# Editing an antibody against a Nonlabens Lacal_2735 protein

The target is a Lacal_2735 family protein from Nonlabens, or possibly one domain of it. The site is largely helical, mixing charged side chains with hydrophobic and aromatic ones.

Target sequence: MDSGKEIERVKKQIEIKEKHYTQLISKAFKVAPKDRKWSERLCSIAKELKNEIQQLRIKMEQYQEV

Starting antibody Fv: VH: EVKLQESGGGLVQPGGSMKLSCVASGFTSSNYLLSWVRQSPEKGLEWVAEIWNGDQSPATHYAESVKGKFIISRDDSKSRLYLQMNSLRAEDTGIYYCVLTDYLQGNTIYWGQGTSVTVSS VL: DIQLTQSPAFMAASPGEKVTITCSVSSSDVDSDLHWYQQKSETSPKPWIYGASNLASGVPVRFSGSGSGTSYSLTISSMEAEDAATYYCQQTDYRLITFGGGTKLEIK

This is the structural model for those sequences.
Amino acid sequence: MDSGKEIERVKKQIEIKEKHYTQLISKAFKVAPKDRKWSERLCSIAKELKNEIQQLRIKMEQYQEV
Amino acid sequence: EVKLQESGGGLVQPGGSMKLSCVASGFTSSNYLLSWVRQSPEKGLEWVAEIWNGDQSPATHYAESVKGKFIISRDDSKSRLYLQMNSLRAEDTGIYYCVLTDYLQGNTIYWGQGTSVTVSS
Amino acid sequence: DIQLTQSPAFMAASPGEKVTITCSVSSSDVDSDLHWYQQKSETSPKPWIYGASNLASGVPVRFSGSGSGTSYSLTISSMEAEDAATYYCQQTDYRLITFGGGTKLEIK
Repeated sequence: MDSGKEIERVKKQIEIKEKHYTQLISKAFKVAPKDRKWSERLCSIAKELKNEIQQLRIKMEQYQEV
Repeated sequence: EVKLQESGGGLVQPGGSMKLSCVASGFTSSNYLLSWVRQSPEKGLEWVAEIWNGDQSPATHYAESVKGKFIISRDDSKSRLYLQMNSLRAEDTGIYYCVLTDYLQGNTIYWGQGTSVTVSS
Repeated sequence: DIQLTQSPAFMAASPGEKVTITCSVSSSDVDSDLHWYQQKSETSPKPWIYGASNLASGVPVRFSGSGSGTSYSLTISSMEAEDAATYYCQQTDYRLITFGGGTKLEIK
């Protein structure tokens, strides 16, 4: 297995998910004065996404330690 | 893996009513938006209504063209989405798609196969 | 209301030709949350490009997406017969899903 190619794939996944996280937070902020419950749901999704990003970062560190 | 299947379309006279149904399965997130989108040759793809999952009083929104005529609803225990269409007119003719937006997966939209609605005398 | 304007509404391309389809958005509030769908006759739209530039699963690498703010494009580097379809752009602003009018792409 080519570790360098897998590291690049994981890096791209992280980049995409971080952009999405920023968009979710921005949307939650815009929605908060209009629909507080929906803003809270968007924040919950963003939190779940942040956990996914953290797991990907751990995975990337494991490839680099070989 | 996401599967959406619409039913309930057909021929209806102007002024009539019709209820569409959609069964949704195969998604991995509980944070999703269910919507109806219709398609006609004259107007192309047109968003109709949306409803969010998993809330006792879920937010609903309607296109101005159907506000007061259509009612979106859902049964979360069966993962079903409904569209009650009232006071139908010829301009409501089209293919109605059930769609799902998964907000965890980059706001990707998943489409059903569509159900045809024809409003004609 | 957000409006999406696709251009051209219709085009034809020869095999091997580079194709560019554009989508203009009436508001700069759209954050790279613009998507593209491919629809062939008698089928439902299929996700094609998401987040302006990311190819959906199974989409050939000859497709690419780019753009930001109010101007987005879908590009086919080398047209193939199977790429003949109608392409729709779509964006989601808060609660609203909005579609472009579509670009019908045919093979010459």

Numbering runs sequentially along each chain. All structures and binding effects here are computed, not measured. Each variant is built on and compared with the incumbent, the best design so far.

## Heavy Leu104Asp, light Asn54Met and Arg95Tyr

The starting antibody has no reliable placement on the target, so these residues have no known partners. Given the three edits, the model expects diminished binding. The variant also lacks a reliable placement, leaving no contacts to explain the decline.

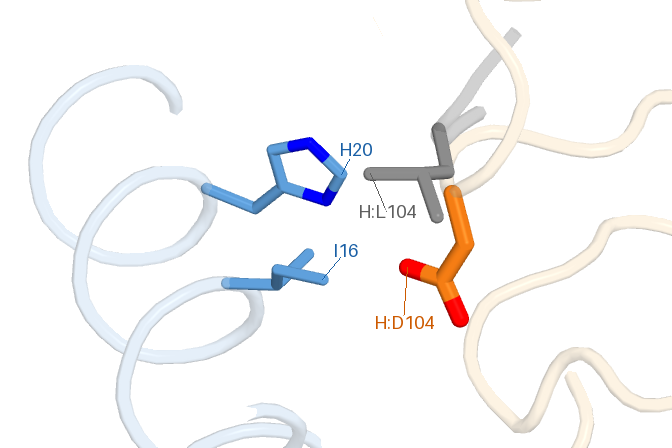
Heavy Leu104Asp near target Ile16 and His20, with the old side chain gray, the new one orange and target residues blue. These views use one predicted model apiece and draw its polar contacts as dashes; the discussion ignores those that don't recur across predictions.

## Heavy Gly106Leu and Asn107Tyr, light Tyr94Gln

These edits change both CDR3 loops, again without known contacts. They seem inconsequential for predicted binding. The pose remains uncertain, and the starting design stays.

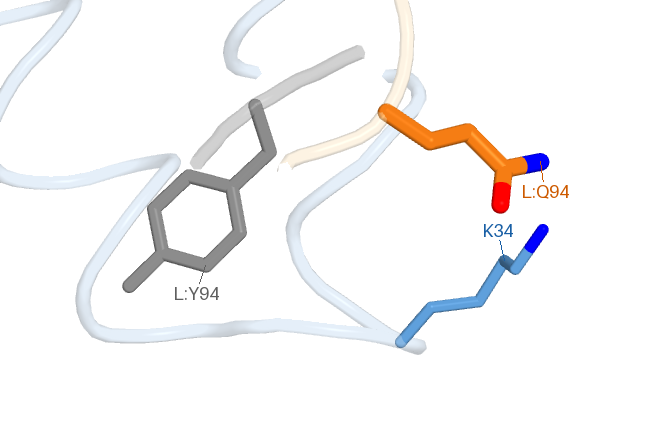
Light Tyr94Gln near target Lys34.

## Heavy Leu104Arg and Gly106Leu

The still unplaced CDR-H3 gains a positive charge and a branched side chain. With these edits, the modelled complex is about as stable as before. No dependable interface emerges, and neither edit is kept.

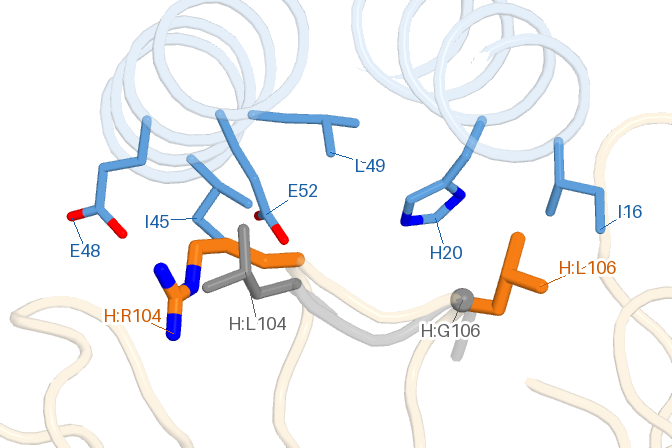
Heavy Leu104Arg and Gly106Leu near target His20, Ile45, Glu48 and Leu49.

## Heavy Asp55Gly and Gly106Tyr, light Asn54Arg

These edits span CDR-H2, CDR-H3 and CDR-L2, with no established partners to lose. Together they leave predicted affinity essentially unchanged. The pose is still unresolved, so the incumbent stands.

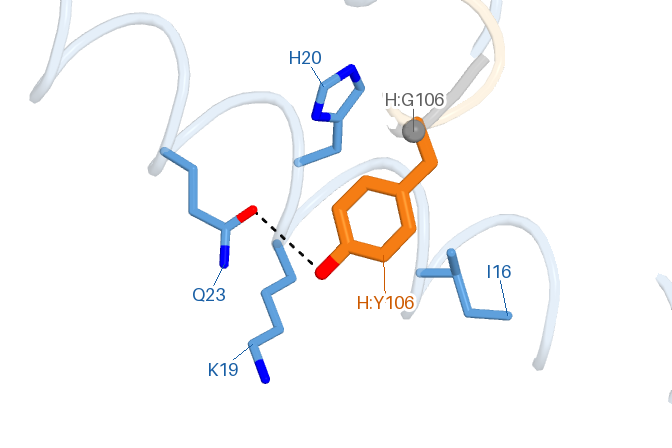
Heavy Gly106Tyr near target Ile16, Lys19, His20 and Gln23.

## Heavy Asn31Lys, Gln105Glu and Gly106Ile

One edit falls in CDR-H1 and two in CDR-H3, all at residues without assignable contacts. The model expects improved binding, and this variant becomes the incumbent.

A credible pose appears. Heavy Lys31 hydrogen-bonds to target Ser44 and lies against Ile45 and Glu48. Heavy Ile106 rests on target His20, while heavy Glu105 grazes target Lys17 and His20. Added packing and complementary charges may help, but no edit can be credited alone.

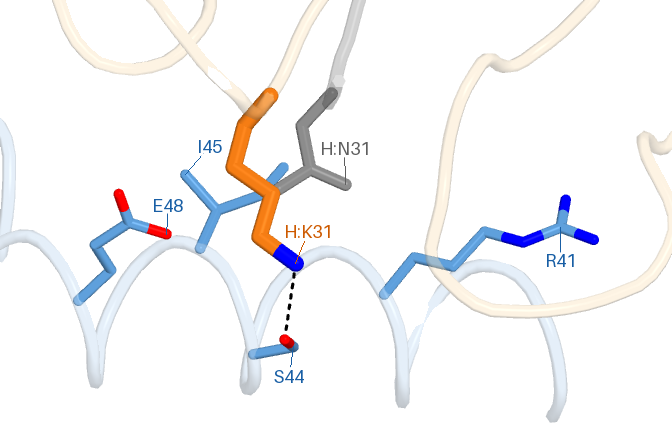
Heavy Asn31Lys beside target Arg41, Ser44, Ile45 and Glu48.

## Heavy Leu104Arg, light Asp31Gly

Heavy Leu104 nestles against target Ile45, Glu48 and Leu49, and light Asp31 forms a salt bridge with target Lys30. Replacing both appears unfavorable to predicted binding, and the pose becomes unreliable. Arginine may suit that partly hydrophobic patch poorly, though the missing acid could also contribute.

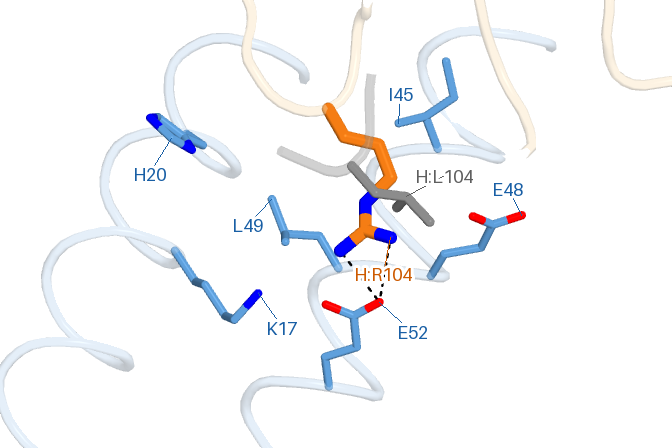
Heavy Leu104Arg near target Ile45, Glu48, Leu49 and Glu52.

## Heavy Ser57Gly, light Tyr94Phe

Heavy Ser57 only brushes target Arg41. Light Tyr94 lies against target Val31, Lys34, Asp35 and Trp38, hydrogen-bonding to Asp35. Once the binder acquires these edits, the computed complex is less stable and has no trustworthy pose. Phenylalanine cannot make that hydrogen bond, and glycine may loosen CDR-H2; either could matter.

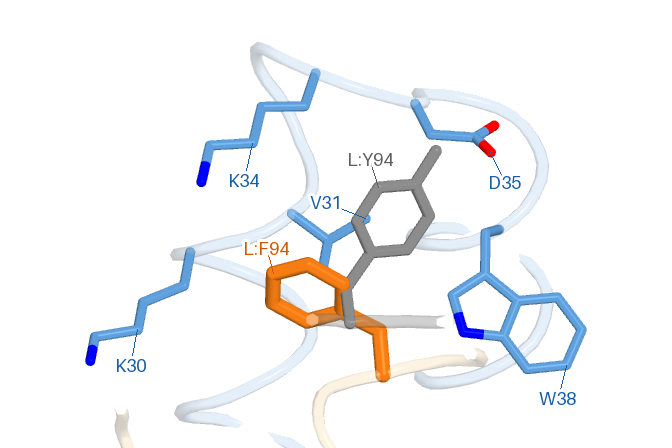
Light Tyr94Phe near target Val31, Lys34, Asp35 and Trp38.

## Heavy Ser30Val and Ile106Leu, light Arg95Leu

Heavy Ser30 hydrogen-bonds to target Glu48, and heavy Ile106 meets target His20. Light Arg95 pairs with target Asp35 and leans on Trp38. These edits lower predicted affinity, and the pose is again uncertain. Valine and leucine cannot replace the polar interactions, a plausible cause, although the reshaped heavy 106 may share responsibility.

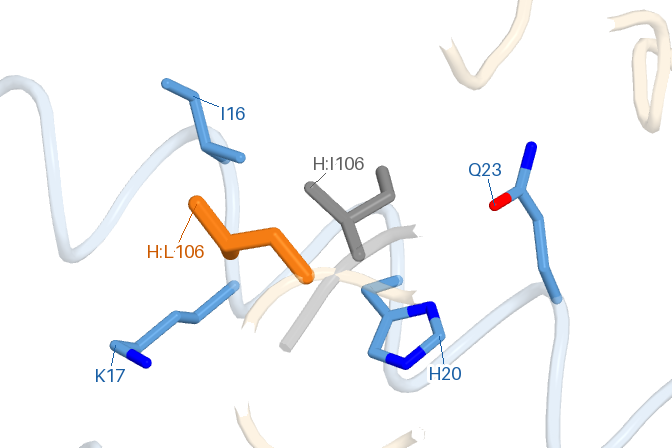
Heavy Ile106Leu near target Ile16, Lys17, His20 and Gln23.

## Heavy Asp55Ala and Thr108Ser, light Asp93Met

Heavy Asp55 skims target Ser44, heavy Thr108 has no steady partner, and light Asp93 forms a salt bridge with target Lys34. Given these edits, the model expects better binding, and all three carry forward.

Light Met93 lies across target Lys27, Lys30 and Val31, with a backbone hydrogen bond to Trp38. Light Thr92 gains a backbone hydrogen bond to target Lys27, while light Tyr94 stops resting on target Asp35 and Trp38. Neither new heavy residue makes steady contact. Methionine's fit against valine and the lysines' hydrocarbon stems is a likely, but not isolated, explanation.

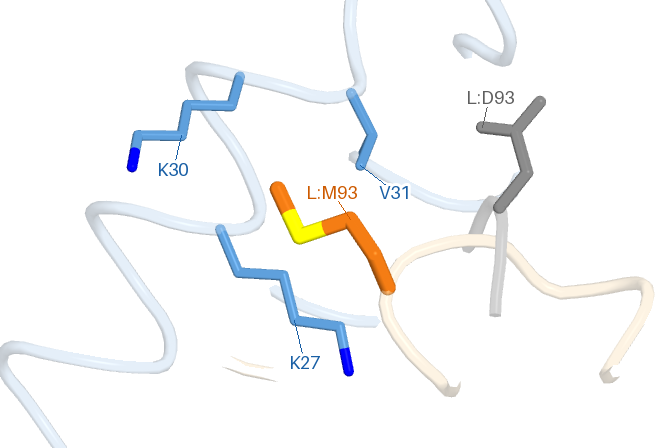
Light Asp93Met beside target Lys27, Lys30 and Val31.

## Heavy Trp52Phe, light Thr92Phe and Tyr94Ser

Heavy Trp52 sits against target Trp38, Arg41 and Ile45. Light Thr92 holds its backbone bond to target Lys27, and light Tyr94 covers target Val31 and Lys34. The combination seems unfavorable to predicted binding.

Heavy Phe52 keeps target Arg41 and Ile45 but loses Trp38, which light Ser94 only grazes. Light Phe92 retains the backbone bond. Heavy Lys31 loses its bond to target Ser44, and light Met93 leaves target Lys30. This scattered loss of contact may explain the decline.

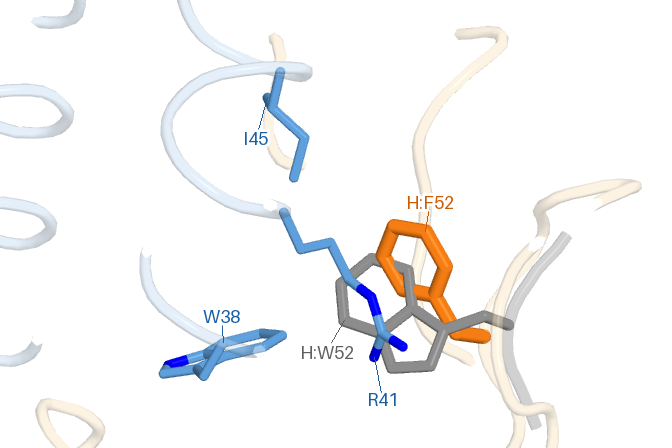
Heavy Trp52Phe beside target Trp38, Arg41 and Ile45.

## Heavy Leu104Thr and Glu105Leu, light Asp33Leu

Heavy Leu104 contacts target Glu48 and Leu49, heavy Glu105 brushes target His20, and light Asp33 forms a salt bridge with target Lys27. With these edits, the modelled complex is far less stable and cannot be placed reliably. Stripping acids from a binder facing lysines, while shrinking a packing residue, probably costs too much.

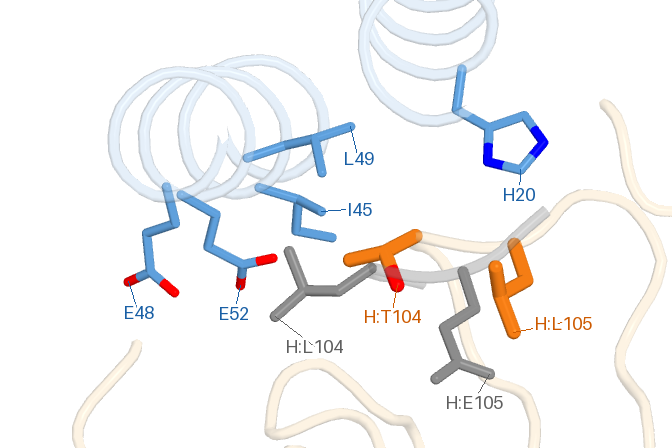
Heavy Leu104Thr and Glu105Leu near target His20, Glu48, Leu49 and Glu52.

## Light Thr92Ser and Tyr94Asp

In CDR-L3, Thr92 bonds through its backbone to target Lys27, and Tyr94 rests on target Val31 and Lys34. This pair raises predicted affinity, giving a new incumbent. Light Ser92 preserves the backbone bond, and light Asp94 forms a salt bridge with target Lys34. That charge pairing is the likelier contributor.

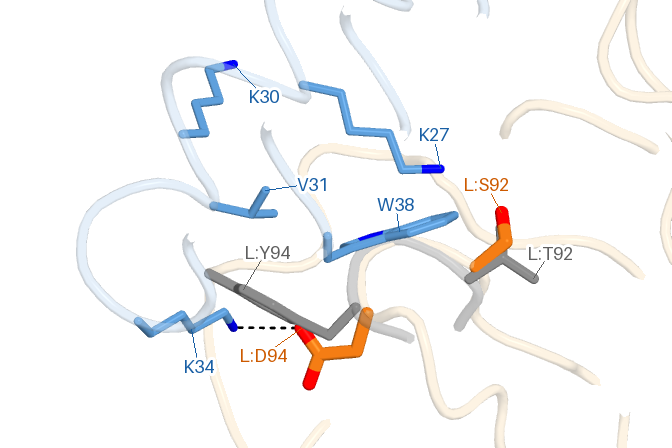
Light Tyr94Asp and Thr92Ser near target Lys27, Val31 and Lys34.

## Heavy Leu104Thr, light Asp31Gly

Heavy Leu104 still meets target Glu48 and Leu49, and light Asp31 pairs with target Lys30. Here the model expects diminished binding.

Heavy Thr104 only skims target His20, Leu49 and Glu52, and light Gly31 has no steady contact. Heavy Tyr103 also loses its backbone hydrogen bond to target His20. Threonine may be too short to fill leucine's place, though the lost salt bridge complicates that reading.

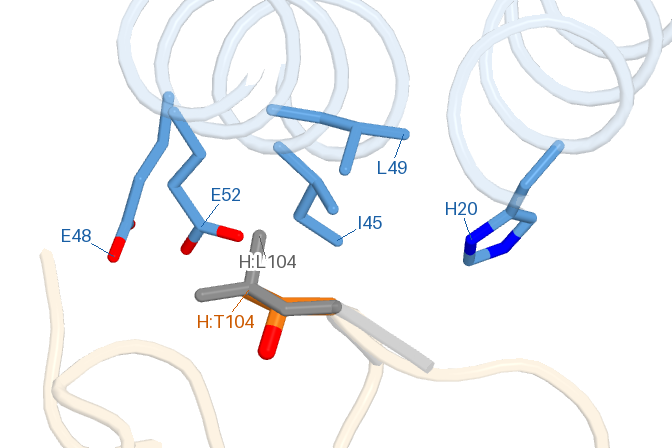
Heavy Leu104Thr near target His20, Leu49 and Glu52.

## Heavy Trp52Phe and Pro58Tyr

In CDR-H2, Trp52 contacts target Trp38, Arg41 and Ile45, while Pro58 makes a backbone hydrogen bond to Arg41. The edits appear favorable to predicted binding, and both are kept.

Heavy Phe52 retains tryptophan's partners, and heavy Tyr58 has no steady contact. Heavy Gln56 now bonds to target Arg41 through its backbone, and hydrogen-bonds to and rests on Ser44. Meanwhile, heavy Ser30 loses its bond to target Glu48, and heavy Lys31 loses its bond to Ser44 and its packing with Ile45. Removing proline may let the loop settle more usefully. Phenylalanine's presence here suggests it was not the sole problem earlier.

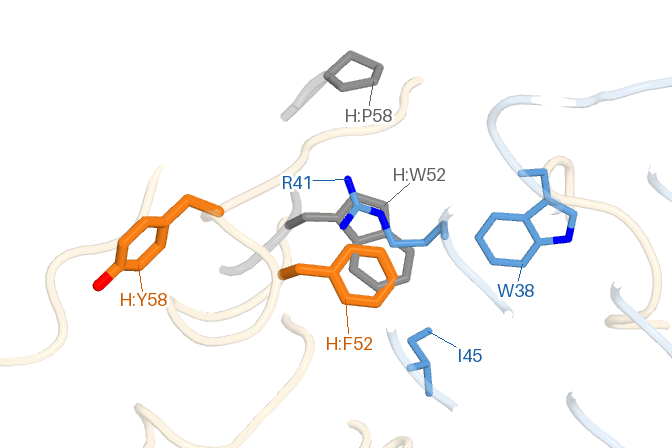
Heavy Trp52Phe and Pro58Tyr near target Trp38, Arg41 and Ile45.

## Light Ser92Thr, Leu96Asp and Ile97Pro

Light Ser92 carries the backbone bond to target Lys27, while light Leu96 and Ile97 have no steady partners. With these edits, the computed complex is more stable, and the variant takes over as incumbent.

The restored Thr92 keeps the bond, Asp96 and Pro97 make no steady contact, and heavy His61 stops leaning on target Trp38. The contacts do not explain the gain; loop shape or overall charge might.

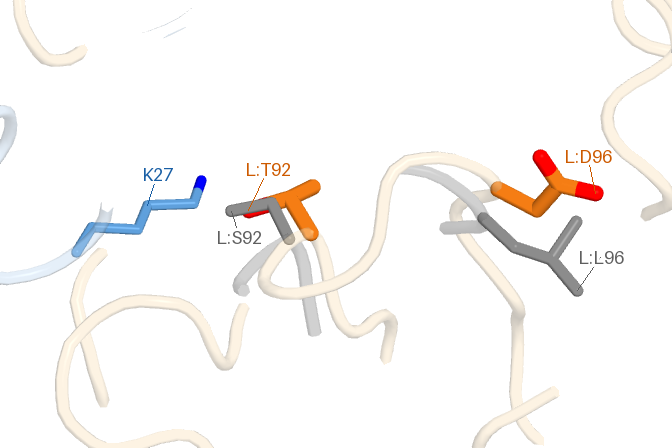
Light Ser92Thr and Leu96Asp, with target Lys27.

## Heavy Glu105Asn, light Asp94Gly and Arg95Tyr

Heavy Glu105 now forms a salt bridge with target Lys17, despite sitting near the like-charged Glu52. Light Asp94 now just grazes target Trp38, and light Arg95 lies against it. These edits sharply lower predicted affinity.

Heavy Asn105 merely brushes target Lys17, and light Asp31 loses its bridge to target Lys30. Light Gly94 and Tyr95 touch target Trp38 much as their predecessors did. Weaker charge pairing and a looser CDR-L3 are possible causes.

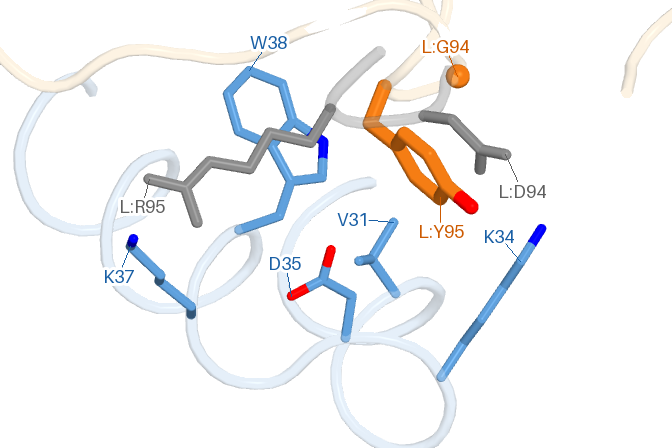
Light Arg95Tyr and Asp94Gly near target Lys34, Asp35 and Trp38.

## Heavy Gly54Lys, light Asp31Gly

Heavy Gly54 has no steady partner, and light Asp31 bridges to target Lys30. The model expects essentially unaltered binding, so the incumbent stays. Neither new residue makes steady contact. The bridge seems dispensable here, perhaps because light Asp29 also pairs with Lys30 in the incumbent. That casts more suspicion on heavy 104 in the earlier variants containing Asp31Gly.

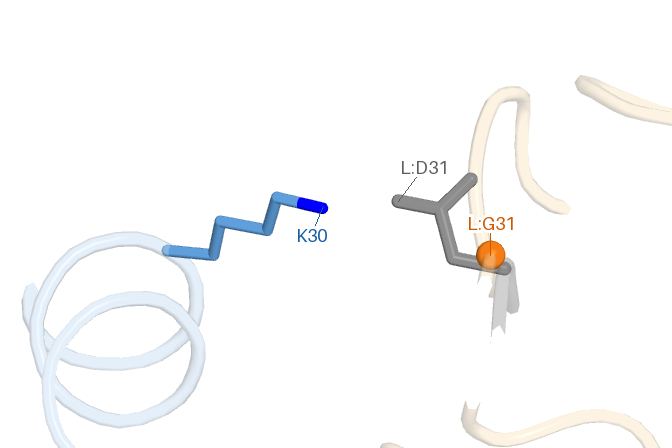
Light Asp31Gly near target Lys30.

## Heavy Gly54Lys, light Asp31Gly and Asp94Glu

The same pair returns alongside a longer acid at light 94, where aspartate skims target Trp38. The set seems inconsequential for predicted binding and is not kept. Heavy Lys54 and light Gly31 again lack partners, and light Glu94 only brushes Trp38, so the extra length apparently adds nothing.

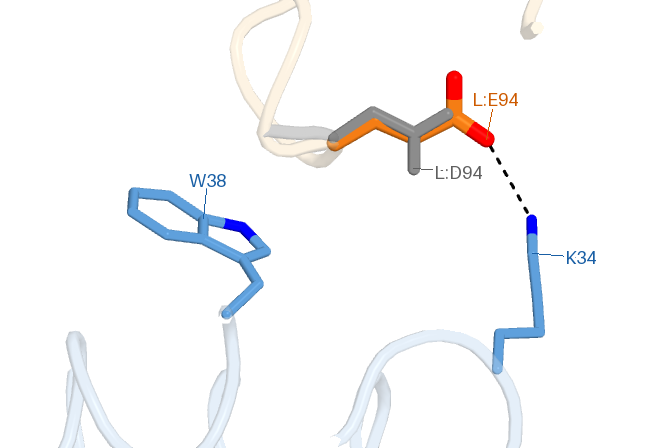
Light Asp94Glu near target Lys34 and Trp38.

## What this target wants

The best design carries heavy Asn31Lys, Trp52Phe, Asp55Ala, Pro58Tyr, Gln105Glu, Gly106Ile and Thr108Ser, plus light Asp93Met, Tyr94Asp, Leu96Asp and Ile97Pro. It has a confidently modelled interface and is predicted to bind far better than the start.

Final sequence: VH: EVKLQESGGGLVQPGGSMKLSCVASGFTSSKYLLSWVRQSPEKGLEWVAEIFNGAQSYATHYAESVKGKFIISRDDSKSRLYLQMNSLRAEDTGIYYCVLTDYLEINSIYWGQGTSVTVSS VL: DIQLTQSPAFMAASPGEKVTITCSVSSSDVDSDLHWYQQKSETSPKPWIYGASNLASGVPVRFSGSGSGTSYSLTISSMEAEDAATYYCQQTMDRDPTFGGGTKLEIK

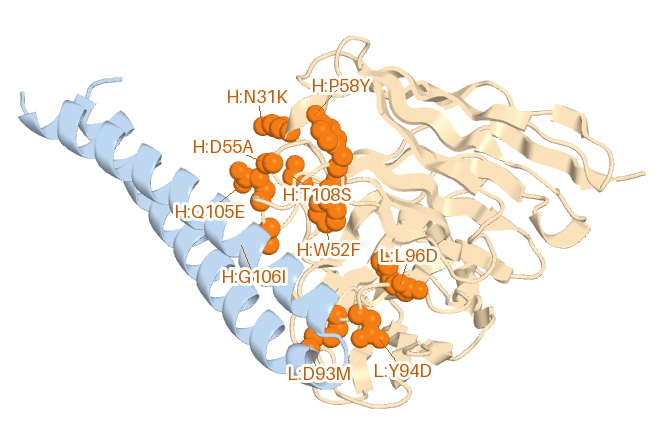
The final complex, with the target pale blue, the binder pale orange and side chains that differ from the start as orange spheres.

The predictions favor acids facing the target's lysines: heavy Glu105 at Lys17, light Asp33 at Lys27, and light Asp29 and Asp31 at Lys30, though Asp31 looks expendable. They also favor hydrophobic packing, with heavy Phe52 on target Arg41 and Ile45, heavy Leu104 on Glu48 and Leu49, heavy Ile106 on His20, and light Met93 across Lys27, Lys30 and Val31.

Polar side chains complete the fit. Heavy Gln56 hydrogen-bonds to target Arg41, Ser44 and Glu48, and heavy Tyr103 to Glu48 and, through its backbone, His20. Light Thr92 offers a backbone bond to target Lys27, and light Arg95 lies along Trp38.

The predictions argue against shrinking or charging heavy 104, neutralizing heavy 105 or light 33, and replacing light Arg95. Because those edits always came with others, these cautions remain inferences.